A nanobody against an archaeal nucleotidyltransferase domain-containing protein

This site asks a binder to cover exposed hydrophobic side chains while accommodating the charged and polar groups interspersed among them. It is a mostly helical surface on the nucleotidyltransferase domain-containing protein of a Candidatus Woesearchaeota archaeon, and the binder is a 115-residue nanobody (VHH). Nothing here has been assayed: structures and effects on binding are all computed predictions.

Target sequence: MEGAIANANTEKNRVLQKLPGFVRKVVEDIKKNEKVVAIILFGSWTKGRVTPLSDIDLAVIIKEPDPKTEAEIGSMCSRMIDISLFHKLPVYIQHSILKDGIVLYLKKEDEDFYKEVVLKVIRNYLEMEWIYRKRLKEVFG

Starting nanobody: EVQLVESGGGLVQAGESLRLSCAASGSIRDYEYMGWYRQPPGKQREGVAAISSDGSAEYAESVKGRFAISKANAKNTVYLQMNSLRPEDTAVYYCKVFAYMDSYWGQGTQVTVSS

Folding the sequences together gives this model.
Amino acid sequence: MEGAIANANTEKNRVLQKLPGFVRKVVEDIKKNEKVVAIILFGSWTKGRVTPLSDIDLAVIIKEPDPKTEAEIGSMCSRMIDISLFHKLPVYIQHSILKDGIVLYLKKEDEDFYKEVVLKVIRNYLEMEWIYRKRLKEVFG
Amino acid sequence: EVQLVESGGGLVQAGESLRLSCAASGSIRDYEYMGWYRQPPGKQREGVAAISSDGSAEYAESVKGRFAISKANAKNTVYLQMNSLRPEDTAVYYCKVFAYMDSYWGQGTQVTVSS
């Protein structure tokens, strides 16, 4: 068990070392909102194909979303950082983020809520999987 | 808070048509898909047809060419036109709206196709 955890931490550390310093500042600013449960890095940075000009994709999970909180968090983007409200992403993307993304922040008090989000996304994905399979067939033939 | 109400089910003979409707009783700001699932007697519920918010439709292979899904966004309503019905289409048909993290199921409407 610890060997597998150490390998995952090593890859996370490599990705974190490559992140521009301003990303950490944005993550710290997002964390200040009490409704933020988690911040997850996804997209090109998790796939190993990154350049200094690559956009940073952050998904933000919030508890009890309301329009004011959504606007506040969504406004924290920049030219190089795209911020996505997790609850507004298509389920296919939510599933991919939870499967392949790197959790940069998870609030200790909300660990159970986070687990419930994971279960909900898996259930939703399975219910809609037949649709996604057909769309993939159309794209790849 | 959102209730889905299906209508249009009934008893028909093979080869006939039915049109199902599903109306949402609450406000749905955004949705990814609206669609239809069915549960044949003694079998698991299966997807039938789905339409995305931008109007793209997907169909189960068993109904492709016979069923058509459409929507009326102003009324938060989705329709399923079922043509050339077969006994194997007999099922309880359920409406589903997927609004990203939230999903809503209707209570179902019976469709029975006799030979």

Numbering runs sequentially along each chain, without an antibody scheme. At the outset, the binder's CDR3 lies against target F86 to P90 and the helical stretch from V117 to M128, while CDR1, CDR2 and framework Y37 cover the region around target W130 and I131. Each mutant is compared with the parent sequence, meaning the best design so far, and its replacements are kept only if it ranks better.

M101L, in CDR3, ranks better and becomes the parent sequence. Methionine lies against target F86, H87 and V117. Leucine keeps F86 and H87, and its backbone hydrogen-bonds to target N124, as does binder S103. The shorter, branched side chain may seat the loop more favorably while preserving hydrophobic contact.

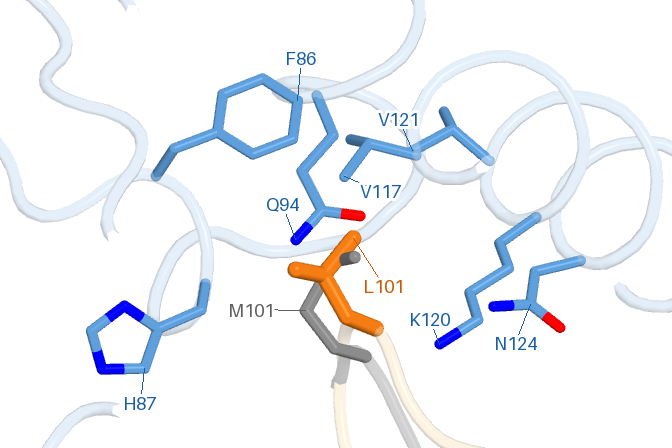
M101L is shown with the old side chain gray, the new one orange and target residues, including F86, H87, V117 and N124, blue. The close-ups each come from a single predicted structure, whose polar contacts are dashed; the description keeps to bonds found in a majority of the models.

R29M+E32I+Y33F+Y100T ranks far worse, and the nanobody can no longer be placed reliably. The CDR1 replacements remove the groups that form a salt bridge to target E70 and hydrogen bonds to target V91, Y132 and R135. In CDR3, threonine replaces a ring lying along target H87 to P90. Any of these losses could contribute.

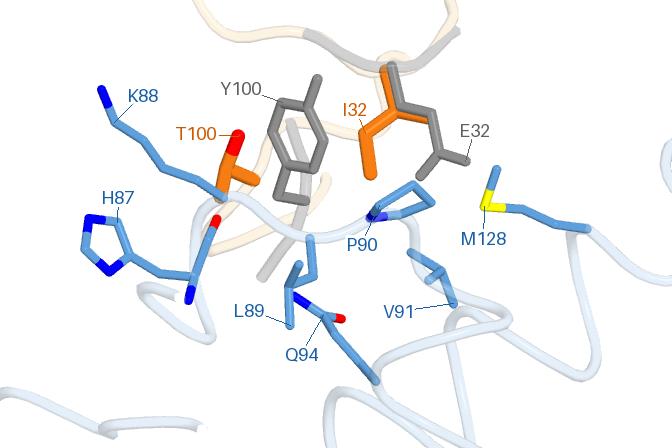
Y100T and E32I are overlaid on the parent pose near target H87 to V91 and M128.

Y59R+L101G also ranks far worse. Position 59, in CDR2, only grazes the target before and after. Glycine at 101 makes backbone hydrogen bonds to target K120 and N124 but has no side chain to cover F86 and H87. Lost packing and a looser loop seem the likelier cause, although neither replacement is tested alone.

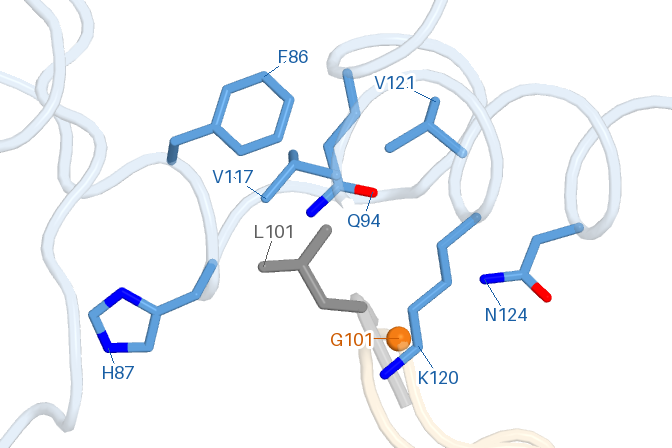
L101G is shown among target F86, H87, K120 and N124.

With R29K+S56R+E58P+Y100W, the design ranks worse. Lysine at 29 fails to keep the salt bridge to target E70. In CDR2, arginine at 56 brings a positive charge close to target R135, while proline at 58 loses contact with that residue. Tryptophan at 100 retains target L89 and P90 but gives up H87, K88 and the backbone bond to N124, so the larger ring adds no contact.

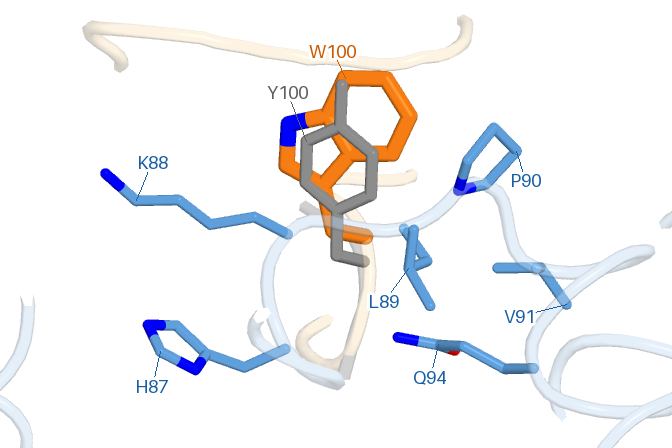
Y100W is drawn beside target H87, K88, L89 and P90.

The CDR2 replacement S52L ranks far worse. Serine has no lasting contact, and leucine only brushes target I131 and R135. Elsewhere, binder S56 gains a hydrogen bond to target R135, but binder E32, F98 and Y100 lose contacts with target Y132, E127 and L89, respectively. In this parent sequence, the added bulk appears to disturb the wider interface.

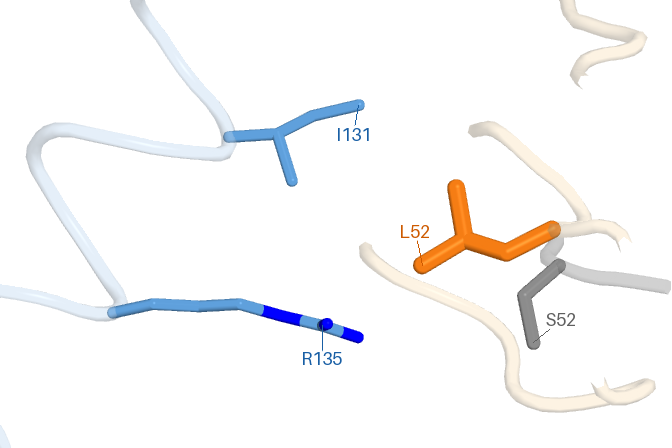
S52L appears next to target I131 and R135.

K96H+Y100Q, both in CDR3, ranks far worse. Histidine, shorter than lysine and mostly neutral, loses the salt bridge to target E127. Glutamine at 100 keeps only H87 of the target stretch that tyrosine covers. Both losses are plausible costs, and their shares cannot be separated.

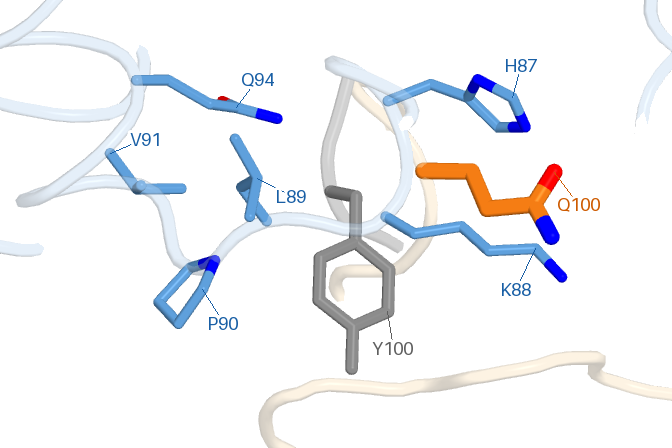
Y100Q is shown against target H87 to V91 and Q94.

Y33R+F98Q ranks better, and both replacements enter the parent sequence. Arginine in CDR1 rests on target M128 and I131 as tyrosine does, but trades a hydrogen bond to R135 for an approach of like charges. Glutamine in CDR3 keeps target N124 and M128 and exchanges contact with E127 for V91, which binder E32 now also packs against. A closer fit around V91 may help, but the salt bridge to target E70 and the hydrogen bond to Y132 are lost, so the contacts do not clearly explain the gain.

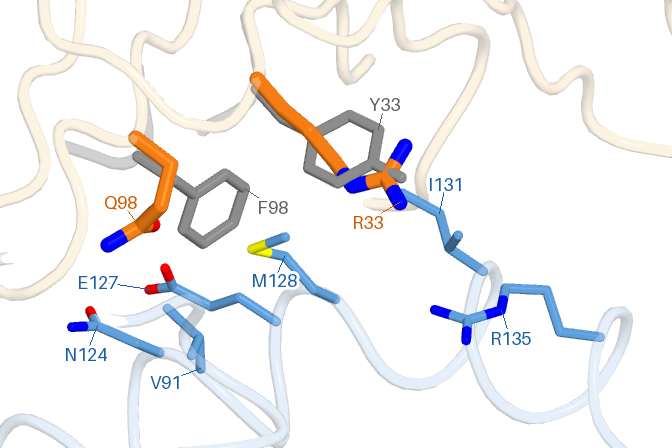
F98Q and Y33R are drawn with target V91, N124, M128, I131 and R135.

The mutant D30N+E58K+L101P+D102G ranks far worse and yields no dependable binding geometry. Proline constrains the CDR3 backbone and removes the leucine lying against target H87 and K120, while glycine at 102 removes the salt bridge to K120. The charge reversal at 58, beside target W130 and I131, may add to the cost. Binder D30 has only a glancing contact to lose.

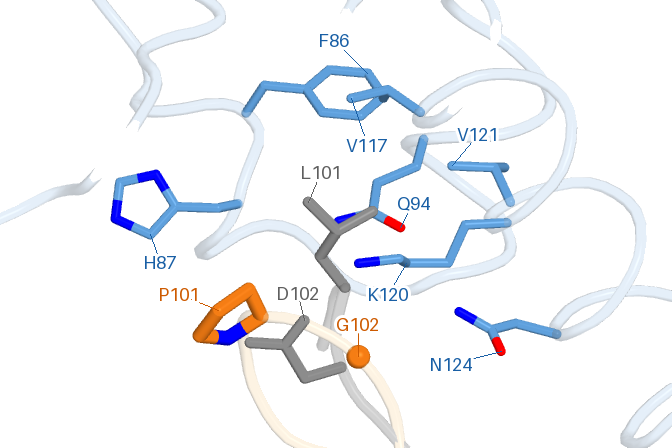
L101P and D102G are superimposed on the parent pose near target H87, K120 and N124.

R33G+Y59I+L101M+S103G ranks worse. Glycine at 33 abandons target M128 and I131, glycine at 103 loses a light touch on N124, and position 59 stays peripheral. Methionine at 101 reaches further than leucine, adding target F86 and V121. As in the starting design, its broader contact does not come with a better rank.

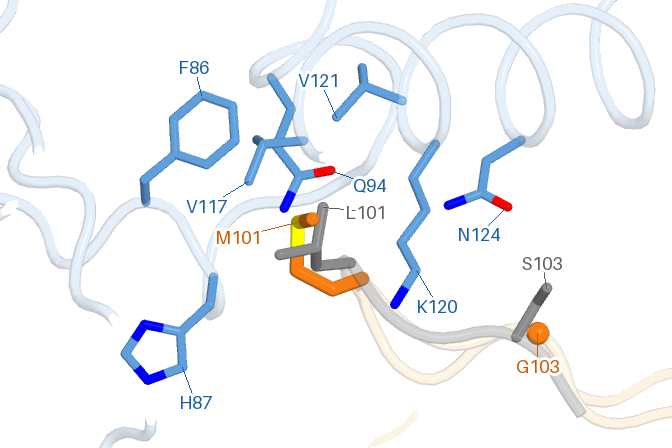
L101M and S103G appear with target F86, H87, K120, V121 and N124.

For Y100K+L101F, the ranking is far worse, with no trustworthy pose. Lysine replaces the ring lying on target K88, L89 and P90 and could be repelled by K88. Phenylalanine may be too bulky for the space that leucine occupies by target H87 and K120.

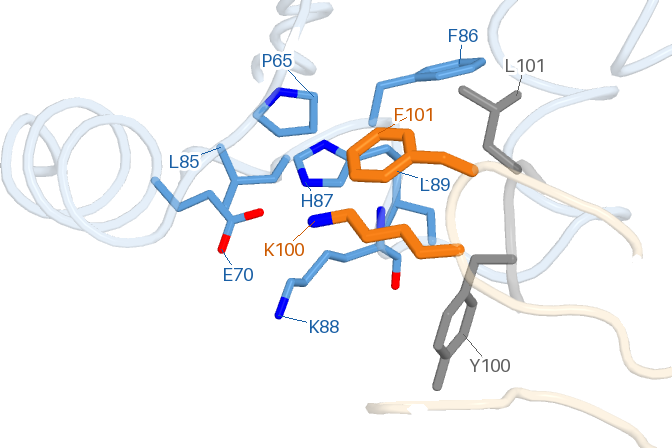
L101F and Y100K are laid onto the parent pose beside target L85 to L89.

Y100G alone ranks far worse, again leaving the complex uncertain. This parent sequence evidently depends on the tyrosine, perhaps for its packing against target K88, L89 and P90, perhaps also because glycine makes the loop more flexible.

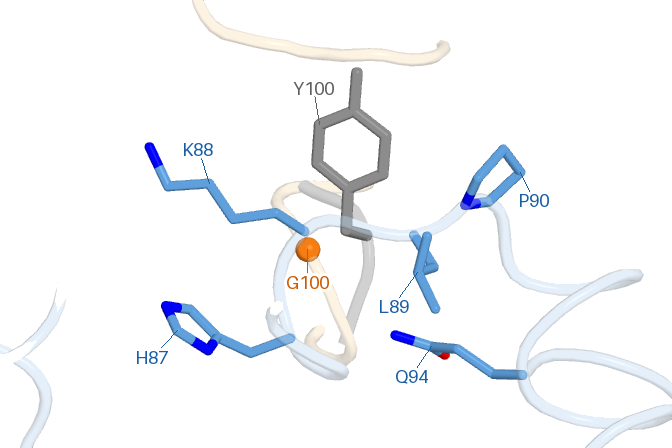
Y100G is overlaid on the parent pose with target H87 to P90 and Q94.

R33Y+S52L+Y100G+D102F ranks better and is carried forward whole. The restored tyrosine at 33 covers target M128 and I131 without placing a positive charge near R135, and leucine at 52 now settles against target I131 and Y132. In CDR3, glycine at 100 only skims the surface. Phenylalanine at 102 exchanges the salt bridge to target K120 for packing against H87, and binder L101 gains a backbone-to-backbone hydrogen bond with that histidine.

S52L and Y100G each rank far worse alone in earlier parent sequences, so their effects appear to depend on context. One reading is that glycine lets the loop backbone approach target H87 while phenylalanine supplies aromatic contact from a new position. No single replacement can be given the credit.

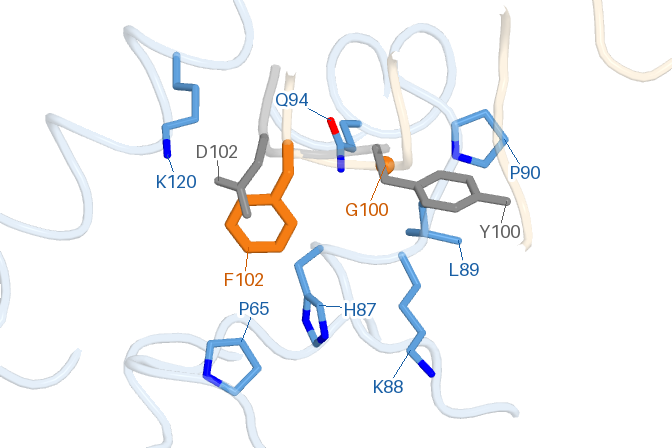
Y100G and D102F are shown with target H87 to P90, Q94 and K120.

A50I+S103D ranks far worse, and no reliable complex emerges. Alanine in CDR2 already sits against target W130 and I131, so isoleucine may not fit. Aspartate at 103 puts a charge where serine hydrogen-bonds to target N124. Either could be responsible.

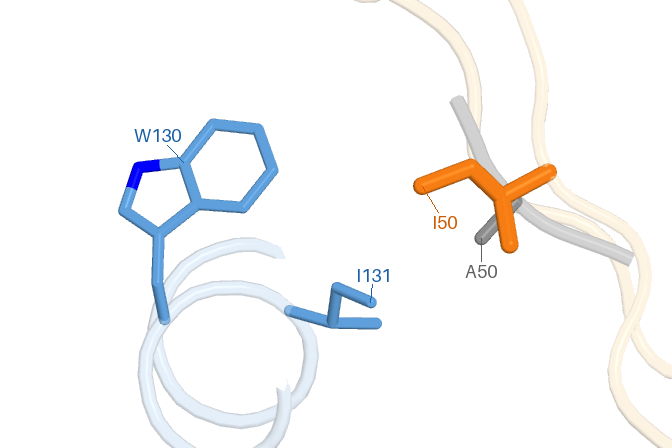
A50I is drawn next to target W130 and I131.

Y33E+A50I+L52I+L101F likewise ranks far worse, without a convincing pose. Glutamate places a charge where tyrosine covers the nonpolar target residues M128 and I131, and the isoleucines add branching close to the backbone near I131. Phenylalanine replaces a leucine now enclosed by target H87, Q94, V117 and K120. Crowding and charge burial are both plausible explanations.

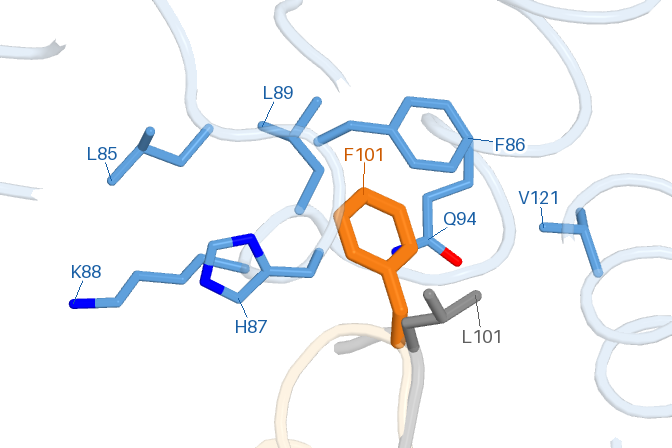
L101F is superimposed on the parent pose among target F86, H87, Q94 and V121.

Y59M+K96R ranks about the same, so the parent sequence stays. Position 59 still only grazes target W130. Arginine at 96 preserves the salt bridge to target E127, adds packing against E127 and M128, and hydrogen-bonds to N124, while binder Q98 shifts its contact from N124 to M128. Either positive side chain seems to serve, and the added contacts bring no evident gain.

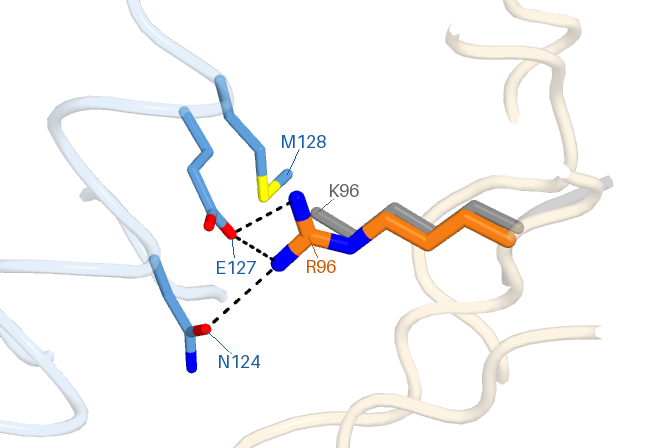
K96R appears with target N124, E127 and M128.

The combination L52Q+S56Y+Y59E+G100Y ranks far worse and has no well-defined placement. It makes the contact with target I131 and Y132 polar and puts a large ring where serine hydrogen-bonds to target R135. Restoring tyrosine at 100 does not rescue it, and that ring may no longer suit a loop carrying F102.

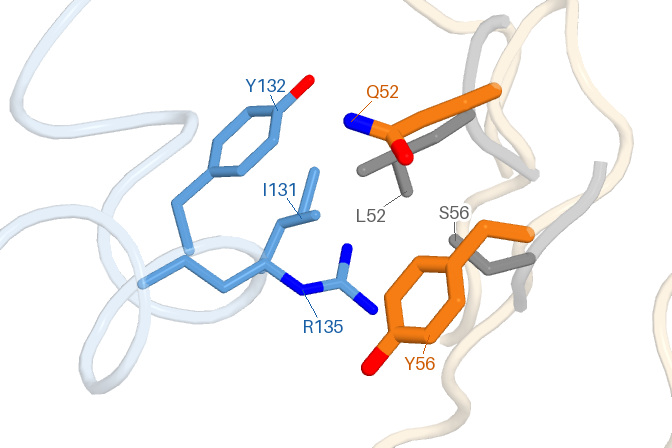
L52Q and S56Y are laid onto the parent pose near target I131, Y132 and R135.

Y33F+A50K+G100L+F102M ranks far worse, its position on the target unresolved. Lysine at 50 would push a long, charged side chain against target W130 and I131. Leucine at 100 adds bulk where the loop runs close to the surface, and methionine at 102 removes the ring against target H87. These are possible causes only, as none is isolated.

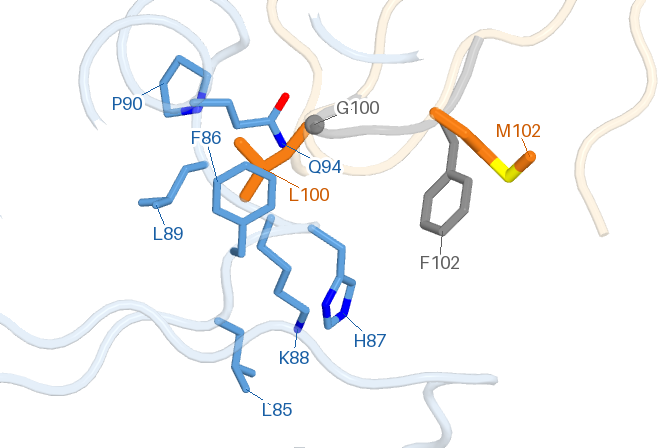
G100L and F102M are overlaid on the parent pose beside target L85 to P90 and Q94.

R29S+A57T+G100S+F102D ranks worse. Positions 29 and 57 make no persistent contact in either form. Serine at 100 hydrogen-bonds to the backbone of target H87, and aspartate at 102 recovers the salt bridge to K120. However, the phenylalanine packing and the backbone bond from binder L101 to H87 disappear, and binder L52 loses target I131. The new polar contacts apparently do not compensate.

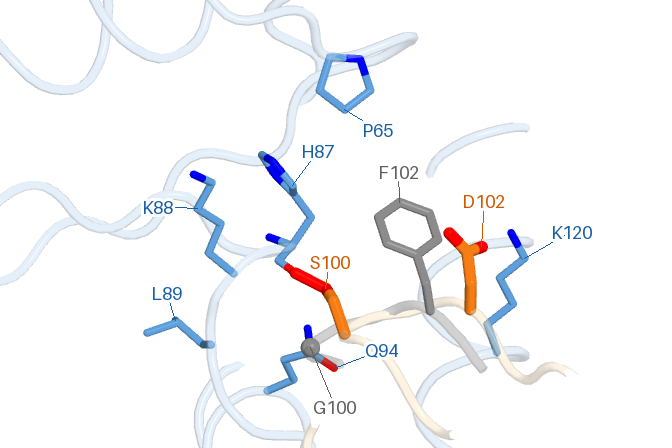
G100S and F102D are shown with target H87, K88, Q94 and K120.

The best design overall is the one produced by R33Y+S52L+Y100G+D102F. With position 33 back to tyrosine, it differs from the start by S52L+F98Q+Y100G+M101L+D102F. It ranks far better than the starting nanobody, and its interface is predicted with confidence.

Final nanobody: EVQLVESGGGLVQAGESLRLSCAASGSIRDYEYMGWYRQPPGKQREGVAAILSDGSAEYAESVKGRFAISKANAKNTVYLQMNSLRPEDTAVYYCKVQAGLFSYWGQGTQVTVSS

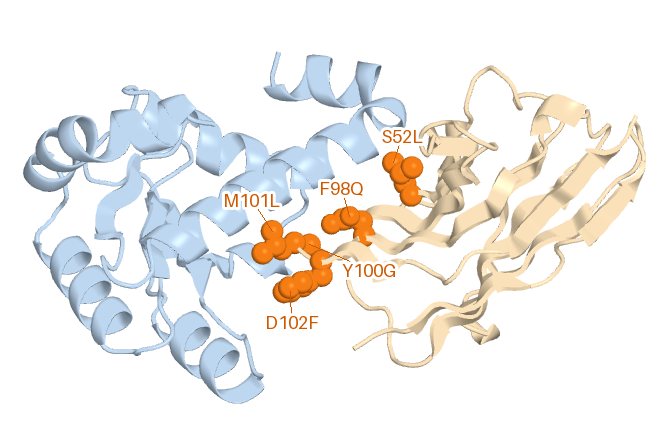
The whole final complex is shown with the target pale blue, the binder pale orange and the side chains that differ from the start as orange spheres.

The predictions favor a binder whose CDR3 fits closely around target H87 and N124. Leucine at 101 has the most direct support, since it outranks methionine as a single replacement, and its backbone hydrogen-bonds to both target residues in the best design. Glycine at 100 and phenylalanine at 102 are favored as part of a set with binder L52 and Y33, whereas the earlier loop prefers tyrosine at 100. Binder Q98 against target V91 and N124, and binder S103 bonded to N124, complete this region.

Over target M128, W130, I131 and Y132, the favored surface is largely nonpolar, with tyrosine at 33, a small alanine at 50 and, in this context, leucine at 52. Polar partners surround it: lysine or arginine at 96 for target E127, binder E32 for the backbone of target V91, binder Y37 for target E127 and W130, and binder S56 and E58 for target R135.

The predictions disfavor mutants that enlarge position 50, remove the positive charge at 96, or place glycine, proline or phenylalanine at 101, though each of these warnings comes from combined replacements. They also caution against transferring S52L or Y100G alone, since both appear in a better design only in company.